A nanobody against a Hydrogenophaga response regulator

A phenylalanine on one of the target's helices sits in the middle of the site studied here. It has small alanines and acidic residues for neighbours on one side, and a strand bearing a tyrosine, a histidine and another phenylalanine on the other. The target is a response regulator, or possibly one domain of it, from an unclassified Hydrogenophaga, and the binder is a nanobody. Every structure and outcome below comes from prediction, and none has been measured.

Target sequence: MNTQDLDVLIVDDSRDAADSLTTLMTLQGHRAQAAYSGQEAIAAVARSRPLCVLLDVHMPDMDGLALVHALREQCGENLVLIAVTGSDADDELAAEVFALVDYHFTKPVSAEALAKVLSA

Starting nanobody: EVQLVESGGGLVQAGESLRLSCAASGSIISRANAGWYRQPPGKQREGVAAITSSGSTWYAESVKGRFAISKANAKNTVYLQMNSLRPEDTAVYYCKVNFDNFAYWGQGTQVTVSS

Modelled complex:
């Protein structure tokens, strides 16, 4: 039984964005799940570590930087992290996030780009 | 395809300085985020310093005040100036560049700091 083998956890406070990307990834044959806050993401990773977490840097209940730090403390480099931002306007946040994650995407997130990371 | 070549590593004594260079193929550094990472012997790779396309920087706490990241857009190169080196800084150092939603890594350059 393979219920704990998640390819990607998609973390975004926009339910529509998270659900849309999750659906597209699932239709492409990937095991995908959405989380709509940093707290949900931390809980989900604690239950079963996915191959990859894609996270929105700006979320209402936890900033994305704090989430990145938490996931790196929990999983180290055994978890592929992809950070998503809406723009490059916050240069200091972007520098720190970039240093801690494996990939940095700008919105809108392409299912094709995410699939390429998962197949690497 | 982007290729990154690190150089500048070597064997030095504690307290000395080294400057690492990361030359990228193509004219991409001005629009890329770049960083330096290191993997100490027997340990996981860790971020050391990062610089955004606009020039904002970040440093790991263990290197603040001793290391400086910079870039020369005209030379399409990212640098890491490492001062006051300690034996704990011994590692393979890797350059990473994030451009157009892709991440590119160099092959790594060894830095060894003897006491």
């Amino acid at each position: 039984m393979n219920t704990q083998d998640l390819d990607v956890l998609i973390v975004d406070d926009s339910r529509d964005a998270a659900d849309s990307l999750t659906t597209l990834m699932t239709l492409q044959g990937h095991r995908a799940q959405a989380a709509y806050s940093g707290q949900e993401a931390i809980a989900a990773v604690a239950r079963s570590r996915p191959l990859c977490v894609l996270l929105d840097v700006h979320m209402p209940d936890m900033d994305g930087l704090a989430l990145v730090h938490a996931l790196r403390e929990q999983c180290g480099e055994n978890l592929v992290l992809i950070a998503v931002t809406g723009s490059d306007a916050d240069d200091e946040l972007a520098a720190e996030v970039f240093a801690l994650v494996d990939y940095h995407f700008t919105k809108p997130v392409s299912a094709e780009a995410l699939a390429k990371v998962l197949s690497a | 395809e982007v290729q990154l070549v690190e150089s500048g590593g070597g064997l030095v004594q504690a307290g000395e300085s080294l400057r690492l260079s990361c030359a990228a193929s193509g004219s991409i550094i001005s629009r890329a985020n770049a960083g330096w990472y290191r993997q100490p012997p027997g340990k996981q790779r860790e971020g050391v310093a990062a610089i955004t396309s606009s020039g904002s920087t970040w440093y790991a706490e263990s290197v603040k005040g001793r290391f400086a990241i910079s870039k020369a857009n005209a030379k399409n190169t990212v640098y890491l100036q490492m001062n006051s080196l300690r034996p704990e800084d011994t590692a393979v150092y890797y350059c990473k560049v994030n451009f157009d939603n892709f991440a590119y890594w160099g092959q790594g350059t060894q830095v060894t700091v003897s006491s």

Residues are numbered sequentially along each chain, without an antibody numbering scheme. At the start, the binder's CDR2 lies along the helix that carries target Phe98, CDR3 follows the strand from target Tyr103 to Phe105, and CDR1 and framework Tyr37 reach Phe98 itself. Each step changes the binder and is compared with the incumbent, the best design so far.

Step 1 makes two changes in CDR2, Thr52Asn and Ser56Arg. The threonine rests against target Ala94 and Ala95, and the serine against target Asp91. The calculation disfavors the pair, and no reliable binding pose emerges. Arginine might seem suited to an acidic neighbourhood, but its bulk may be hard to fit, or asparagine may suit the alanines poorly. The two effects cannot be separated.

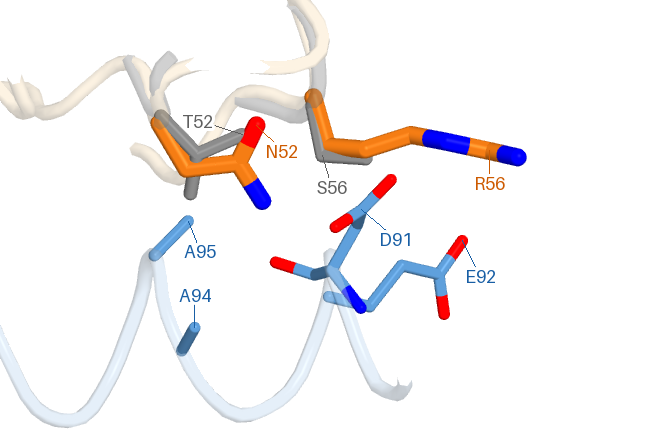
Thr52Asn and Ser56Arg, laid onto the earlier design's pose near target Asp91, Glu92, Ala94 and Ala95, with old side chains gray, new ones orange and target residues blue. Only one of the repeated predictions is pictured each time, with dashes for its possible hydrogen bonds; the text counts only contacts that most of the models share.

Step 2 is Asn33Ala in CDR1, where the asparagine touches target Phe98 and hydrogen-bonds to target His104. Computed binding goes down, and the model cannot place the variant with confidence. Alanine is shorter and has no polar group, so the lost reach and hydrogen bond are the likely cost.

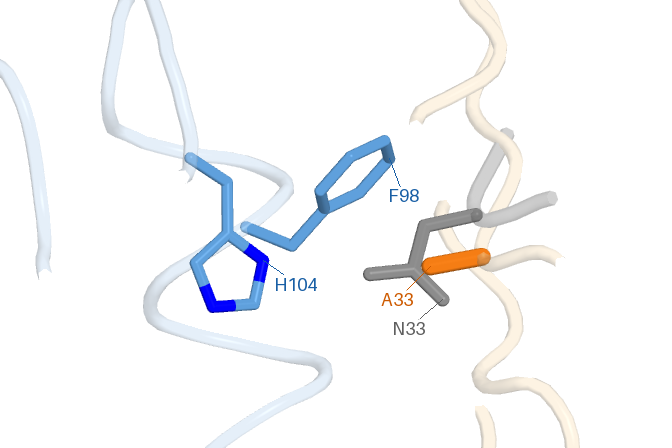
Asn33Ala beside target Phe98 and His104.

Step 3 tries Asn98Asp in CDR3. This asparagine lies against target Phe98 and His104 and hydrogen-bonds to the histidine's backbone. The modelled interface deteriorates, leaving no dependable pose. Aspartate keeps the shape but cannot donate a hydrogen bond, and its charge is probably unwelcome beside an aromatic ring.

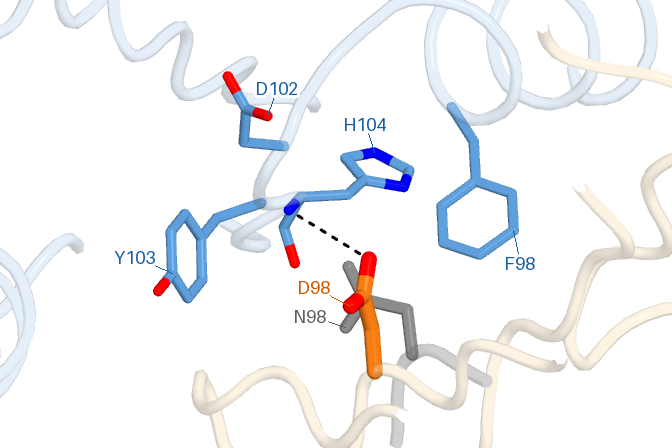
Asn98Asp with target Phe98, Asp102, Tyr103 and His104.

Step 4 makes the same substitution further along CDR3, Asn101Asp. Here the asparagine contacts target Phe105 and hydrogen-bonds to the backbone of target Thr106. Computed binding is about level, and the incumbent stays. Aspartate keeps both interactions and adds a bond to the Thr106 side chain. An extra hydrogen bond need not pay, perhaps because the charged group must give up water to form it.

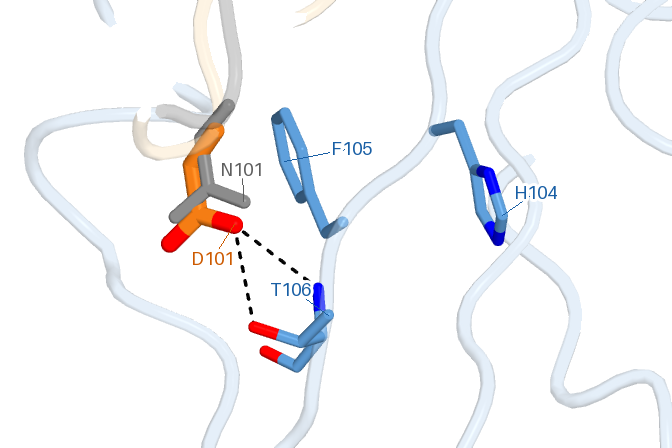
Asn101Asp near target His104, Phe105 and Thr106.

Step 5 is Ala103Pro, at a CDR3 residue that sits against target Tyr103. The change is predicted to stabilize the complex and is carried forward. Proline keeps that contact, and binder Phe102 now reaches the tyrosine too, although binder Lys96 loses its bond to the target Phe98 backbone and binder Asn98 stops packing against target His104. Proline restricts the backbone and may hold the loop in a useful shape.

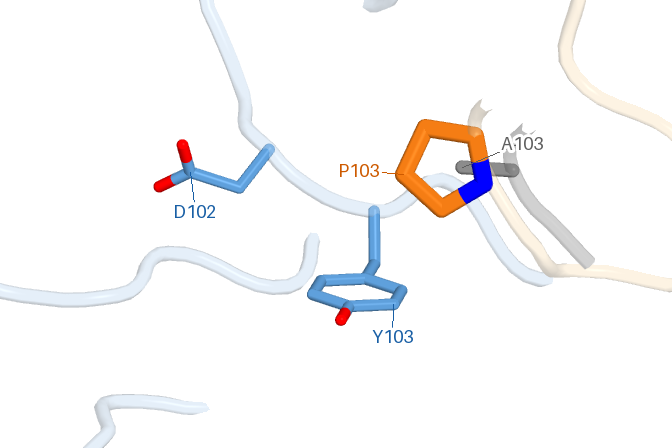
Ala103Pro next to target Asp102 and Tyr103.

Step 6 brings Trp58Arg to CDR2. The tryptophan covers target Ala95, Glu96 and Ala99. By the model, the variant is far less likely to bind, and it finds no convincing pose. Arginine could in principle pair with the glutamate, but a flexible charged chain is probably a poor substitute for a broad ring lying over two alanines.

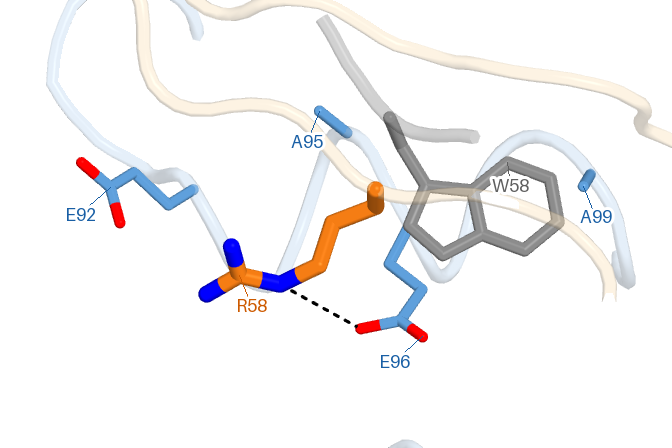
Trp58Arg with target Glu92, Ala95, Glu96 and Ala99.

Step 7 tests Asn101Gly, removing a CDR3 side chain that leans on target Phe105. The modelled interface improves, and this design becomes the incumbent. Gly101 makes a backbone-to-backbone hydrogen bond with target His104. Glycine's small size and flexibility plausibly let the loop meet the strand in a way that asparagine and aspartate do not.

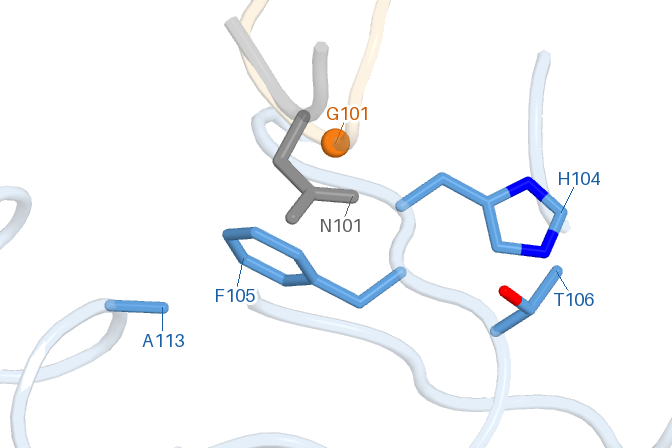
Asn101Gly near target His104, Phe105, Thr106 and Ala113.

Step 8 pairs Thr52Tyr with Ser56Gly in CDR2, where the old residues touch target Ala94 and Ala95, and target Asp91, respectively. Together they are predicted to destabilize the complex. Tyr52 keeps the alanines, reaches target His104 and hydrogen-bonds to target Thr85, but binder Asn33 loses its bond to His104, and Gly56 only grazes the helix. The tyrosine may intrude on Asn33, or the glycine may loosen the loop. Neither is tested alone.

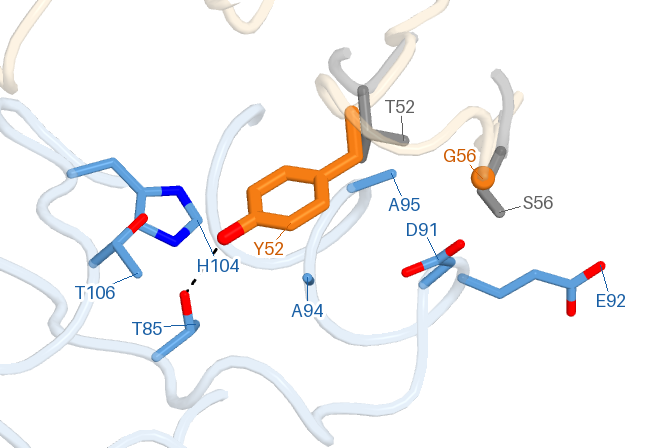
Thr52Tyr and Ser56Gly among target Thr85, Asp91, Ala94, Ala95 and His104.

Step 9 is Gly35Asp in CDR1, at a glycine that only just meets target Phe98. Computed binding drops sharply, with no trustworthy pose. A residue with little contact can still matter for the room it leaves. Aspartate probably puts both bulk and charge into space the phenylalanine needs.

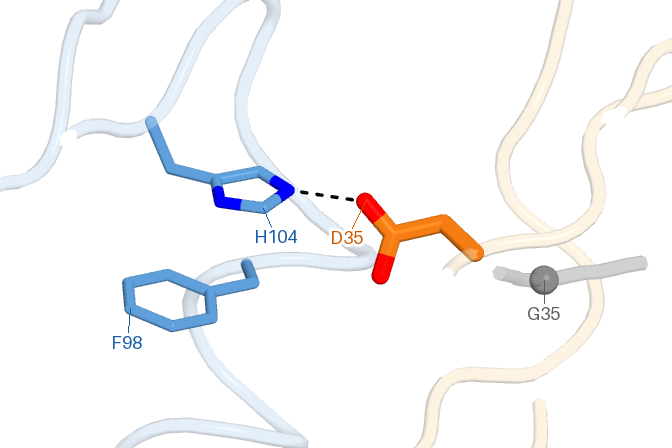
Gly35Asp beside target Phe98 and His104.

Step 10 makes the change Thr57Ser in CDR2, where the threonine brushes target Ala95. The calculation is essentially indifferent, so the threonine remains. Serine has similarly faint contact with target Glu92 and Ala95, which suggests that the missing methyl group does little at the interface.

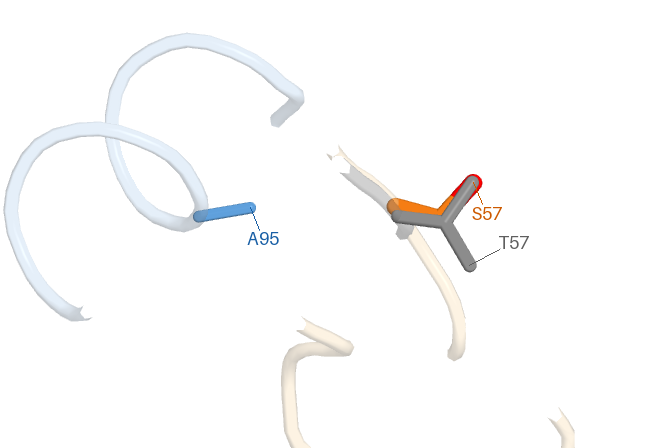
Thr57Ser near target Ala95.

Step 11 tries Ser56Asn, at the CDR2 serine that rests on target Asp91. The modelled interface is about as good as before, and the change is not kept. Asparagine holds that contact and hydrogen-bonds to the backbone of target Asp90, while binder Ser53 and Ser54 also gain bonds to Asp90. The contacts do not explain why these additions bring no advantage.

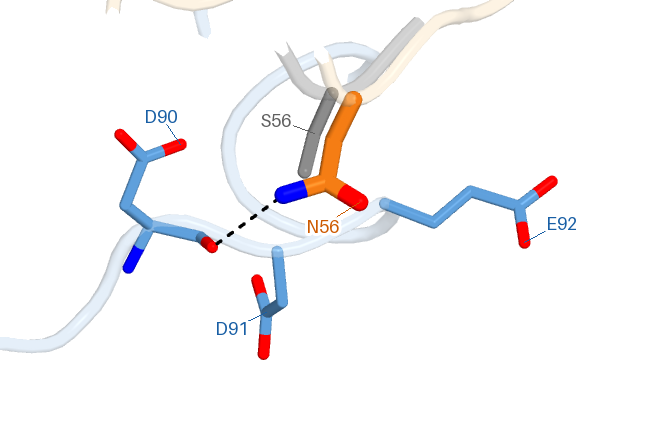
Ser56Asn with target Asp90, Asp91 and Glu92.

Step 12 is Gly101Tyr, at the CDR3 glycine whose backbone bonds to that of target His104. The variant is less likely to bind, by the model. Tyrosine packs against target Phe105 and Ala113, but the backbone bond disappears and binder Phe102 loses its own contact with Phe105. The new ring seems to compete with its neighbour while drawing the loop off the strand.

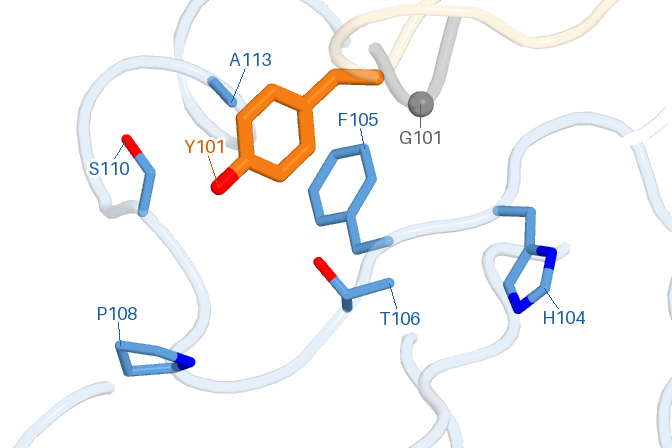
Gly101Tyr near target His104, Phe105, Thr106 and Ala113.

Step 13 changes that neighbour, Phe102Leu. The binder's phenylalanine nestles among target Tyr103, Phe105, Lys116 and Val117. The modelled interface deteriorates. Leucine makes no lasting contact with the target, and the Gly101 backbone bond is lost, although binder Asn98 gains one to the target His104 backbone. Being hydrophobic is apparently not enough here, and the patch seems to need the reach and flat face of a ring.

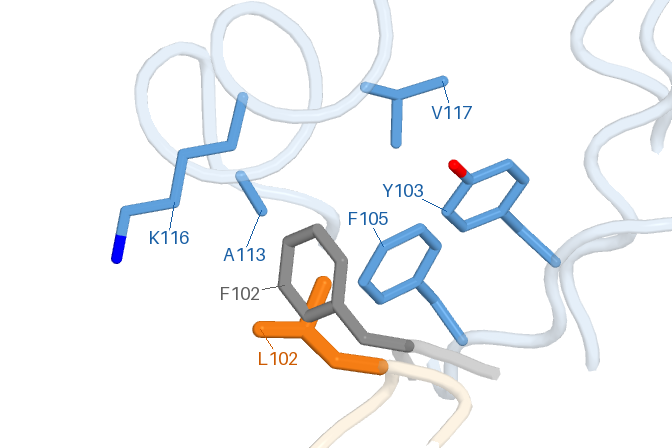
Phe102Leu among target Tyr103, Phe105, Ala113, Lys116 and Val117.

Step 14 combines Asn33Tyr in CDR1 with Ser56Ala in CDR2. The asparagine touches target Phe98 and bonds to target His104, and the serine touches target Asp91. The pair is favored by the calculation, and both changes enter the incumbent. Tyr33 spreads over target Asp90, Ala94, Phe98 and His104 and hydrogen-bonds to Asp90, while Ala56 meets Asp91 and Glu92. Binder Thr52, Ser53 and Ser54 also gain contacts with Asp90. The tyrosine may help gather this network, but the credit belongs to the pair.

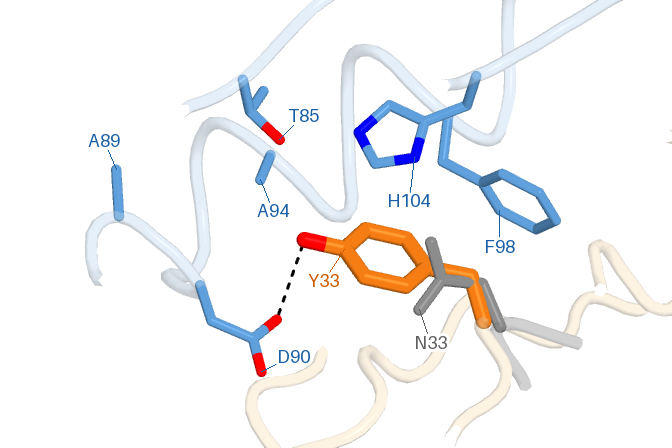
Asn33Tyr with target Thr85, Asp90, Ala94, Phe98 and His104.

Step 15 is Tyr33Phe, which removes only the hydroxyl from the CDR1 ring that bonds to target Asp90 and touches Ala94, Phe98 and His104. The calculation strongly disfavors it. Phenylalanine contacts target Phe98, Ala99 and His104 but leaves Asp90 and Ala94. Binder Lys96 and Asn98 no longer pack on Phe98, and binder Ala50 leaves target Ala95, despite new hydrogen bonds from binder Trp58 and Asn98. The hydroxyl probably anchors the ring. Alanine, which also fared badly here, likewise lacks a hydrogen-bonding side chain.

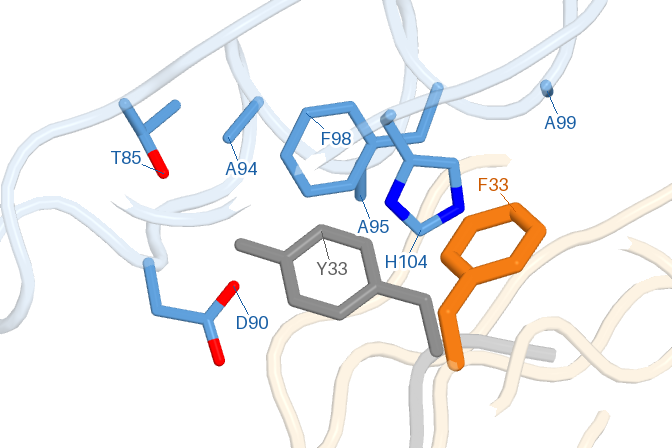
Tyr33Phe among target Asp90, Ala94, Phe98, Ala99 and His104.

Step 16 tests Thr52Ser in CDR2. The threonine now hydrogen-bonds to target Asp90 and packs against it, Ala94 and Ala95. Computed binding hardly moves, and the incumbent is retained. Serine keeps the hydrogen bond and gives up the packing, while binder Tyr33 gains contact with Ala95 and binder Trp58 bonds to target Glu96. A small hydroxyl-bearing residue seems sufficient, perhaps because its neighbours compensate.

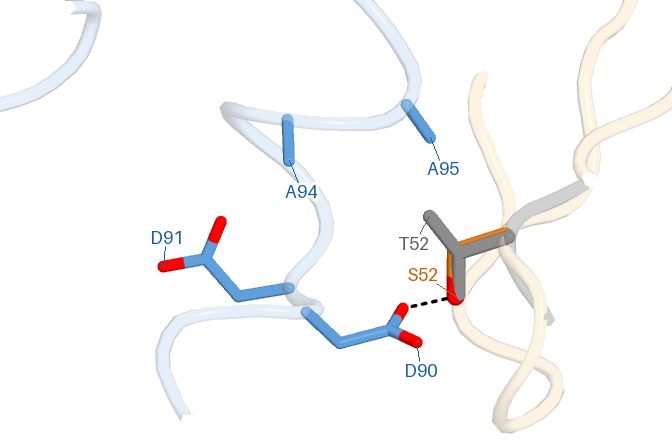
Thr52Ser near target Asp90, Asp91, Ala94 and Ala95.

Step 17 is Pro103Lys, at the CDR3 proline lying against target Tyr103. The change is predicted to destabilize the complex. Lysine still touches the tyrosine, and binder Tyr33 gains a bond to target Thr85, but binder Phe102 comes away from target Tyr103, Phe105 and Val117. Alanine, proline and lysine all reach the same partner, so proline's advantage probably lies in positioning Phe102.

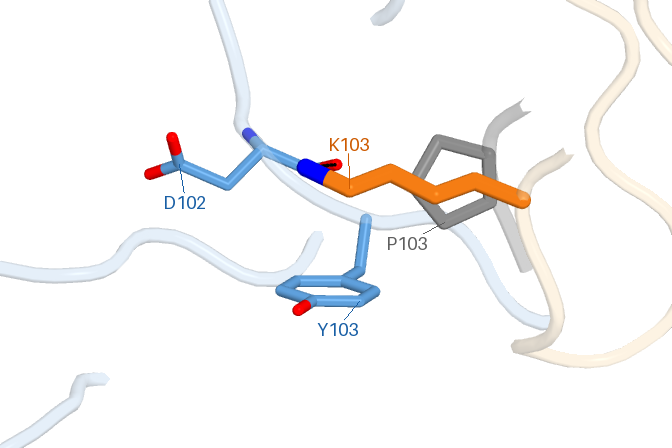
Pro103Lys next to target Asp102 and Tyr103.

Step 18 tries Trp58Leu, replacing the CDR2 ring that spans target Ala95, Glu96 and Ala99. The modelled interface deteriorates severely, and no pose can be assigned with confidence. Leucine is nonpolar yet fares badly, as arginine does, which suggests that what counts is the tryptophan's large, flat surface.

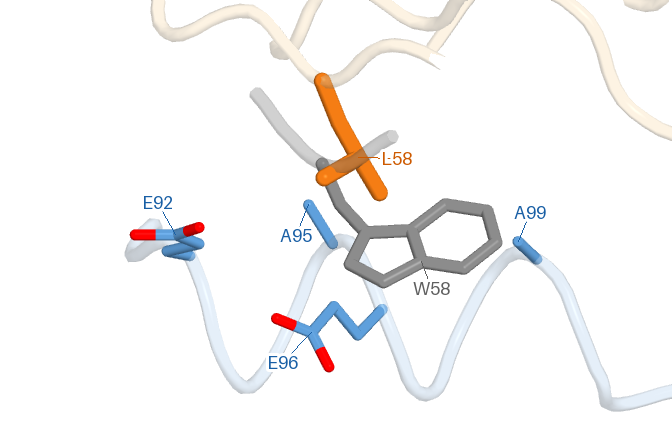
Trp58Leu with target Glu92, Ala95, Glu96 and Ala99.

Step 19 makes the change Lys96Trp in CDR3. The lysine runs alongside target Phe98 and hydrogen-bonds to the backbone of target Val101. Computed binding falls a long way, and the model settles on no credible pose. Tryptophan likely crowds the phenylalanine and cannot mimic a slender chain delivering an amino group to the backbone.

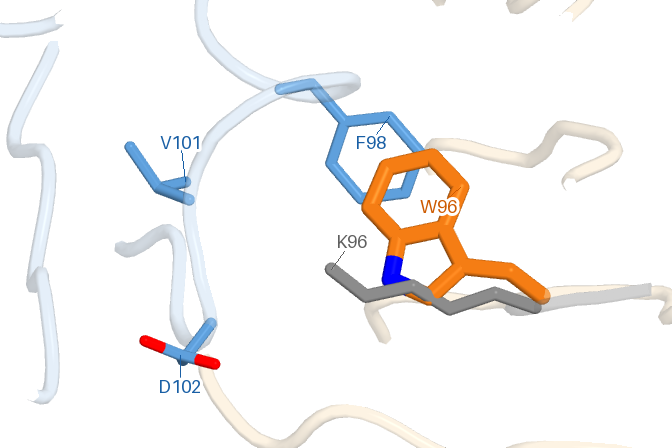
Lys96Trp, laid onto the earlier design's pose near target Phe98, Val101 and Asp102.

The best design overall is the incumbent from step 14, carrying Asn33Tyr, Ser56Ala, Asn101Gly and Ala103Pro. By the model it is far more likely to bind than the starting nanobody, although confidence in its predicted interface is only moderate.

Final nanobody: EVQLVESGGGLVQAGESLRLSCAASGSIISRAYAGWYRQPPGKQREGVAAITSSGATWYAESVKGRFAISKANAKNTVYLQMNSLRPEDTAVYYCKVNFDGFPYWGQGTQVTVSS

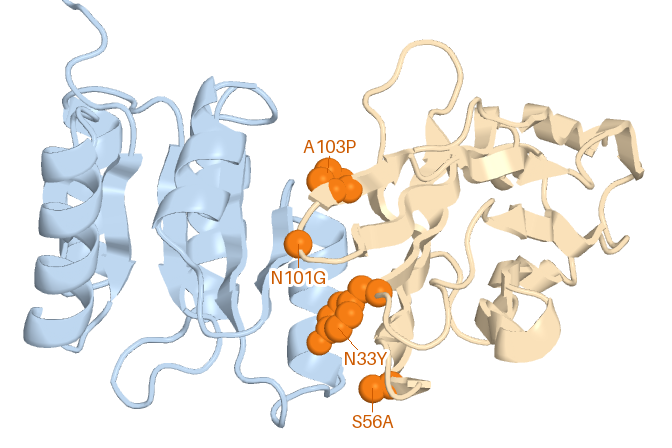
The whole final complex, with the target pale blue, the binder pale orange and the side chains that differ from the start as orange spheres.

The predictions favor a binder that surrounds target Phe98 without crowding it. That means glycine at binder position 35, a slender lysine at 96 that reaches the target backbone, and a neutral asparagine at 98. Binder Tyr37 and Ala50 also line this region, but are never varied. Position 33 is best served by tyrosine, with its ring against Phe98 and His104 and its hydroxyl on target Asp90, which the small polar residues at binder positions 52 to 54 also engage. Along the helix, the predictions call for tryptophan at 58, while positions 56 and 57 tolerate modest substitutions.

Along the target's strand, they favor glycine at binder position 101 for backbone pairing, phenylalanine at 102 for the patch formed by target Tyr103, Phe105, Lys116 and Val117, and proline at 103 to support it. They argue against negative charge at binder positions 35 and 98, bulky rings at 96 and 101, lysine at 103, removal of the hydroxyl at 33, and giving up the aromatic side chains at 58 and 102.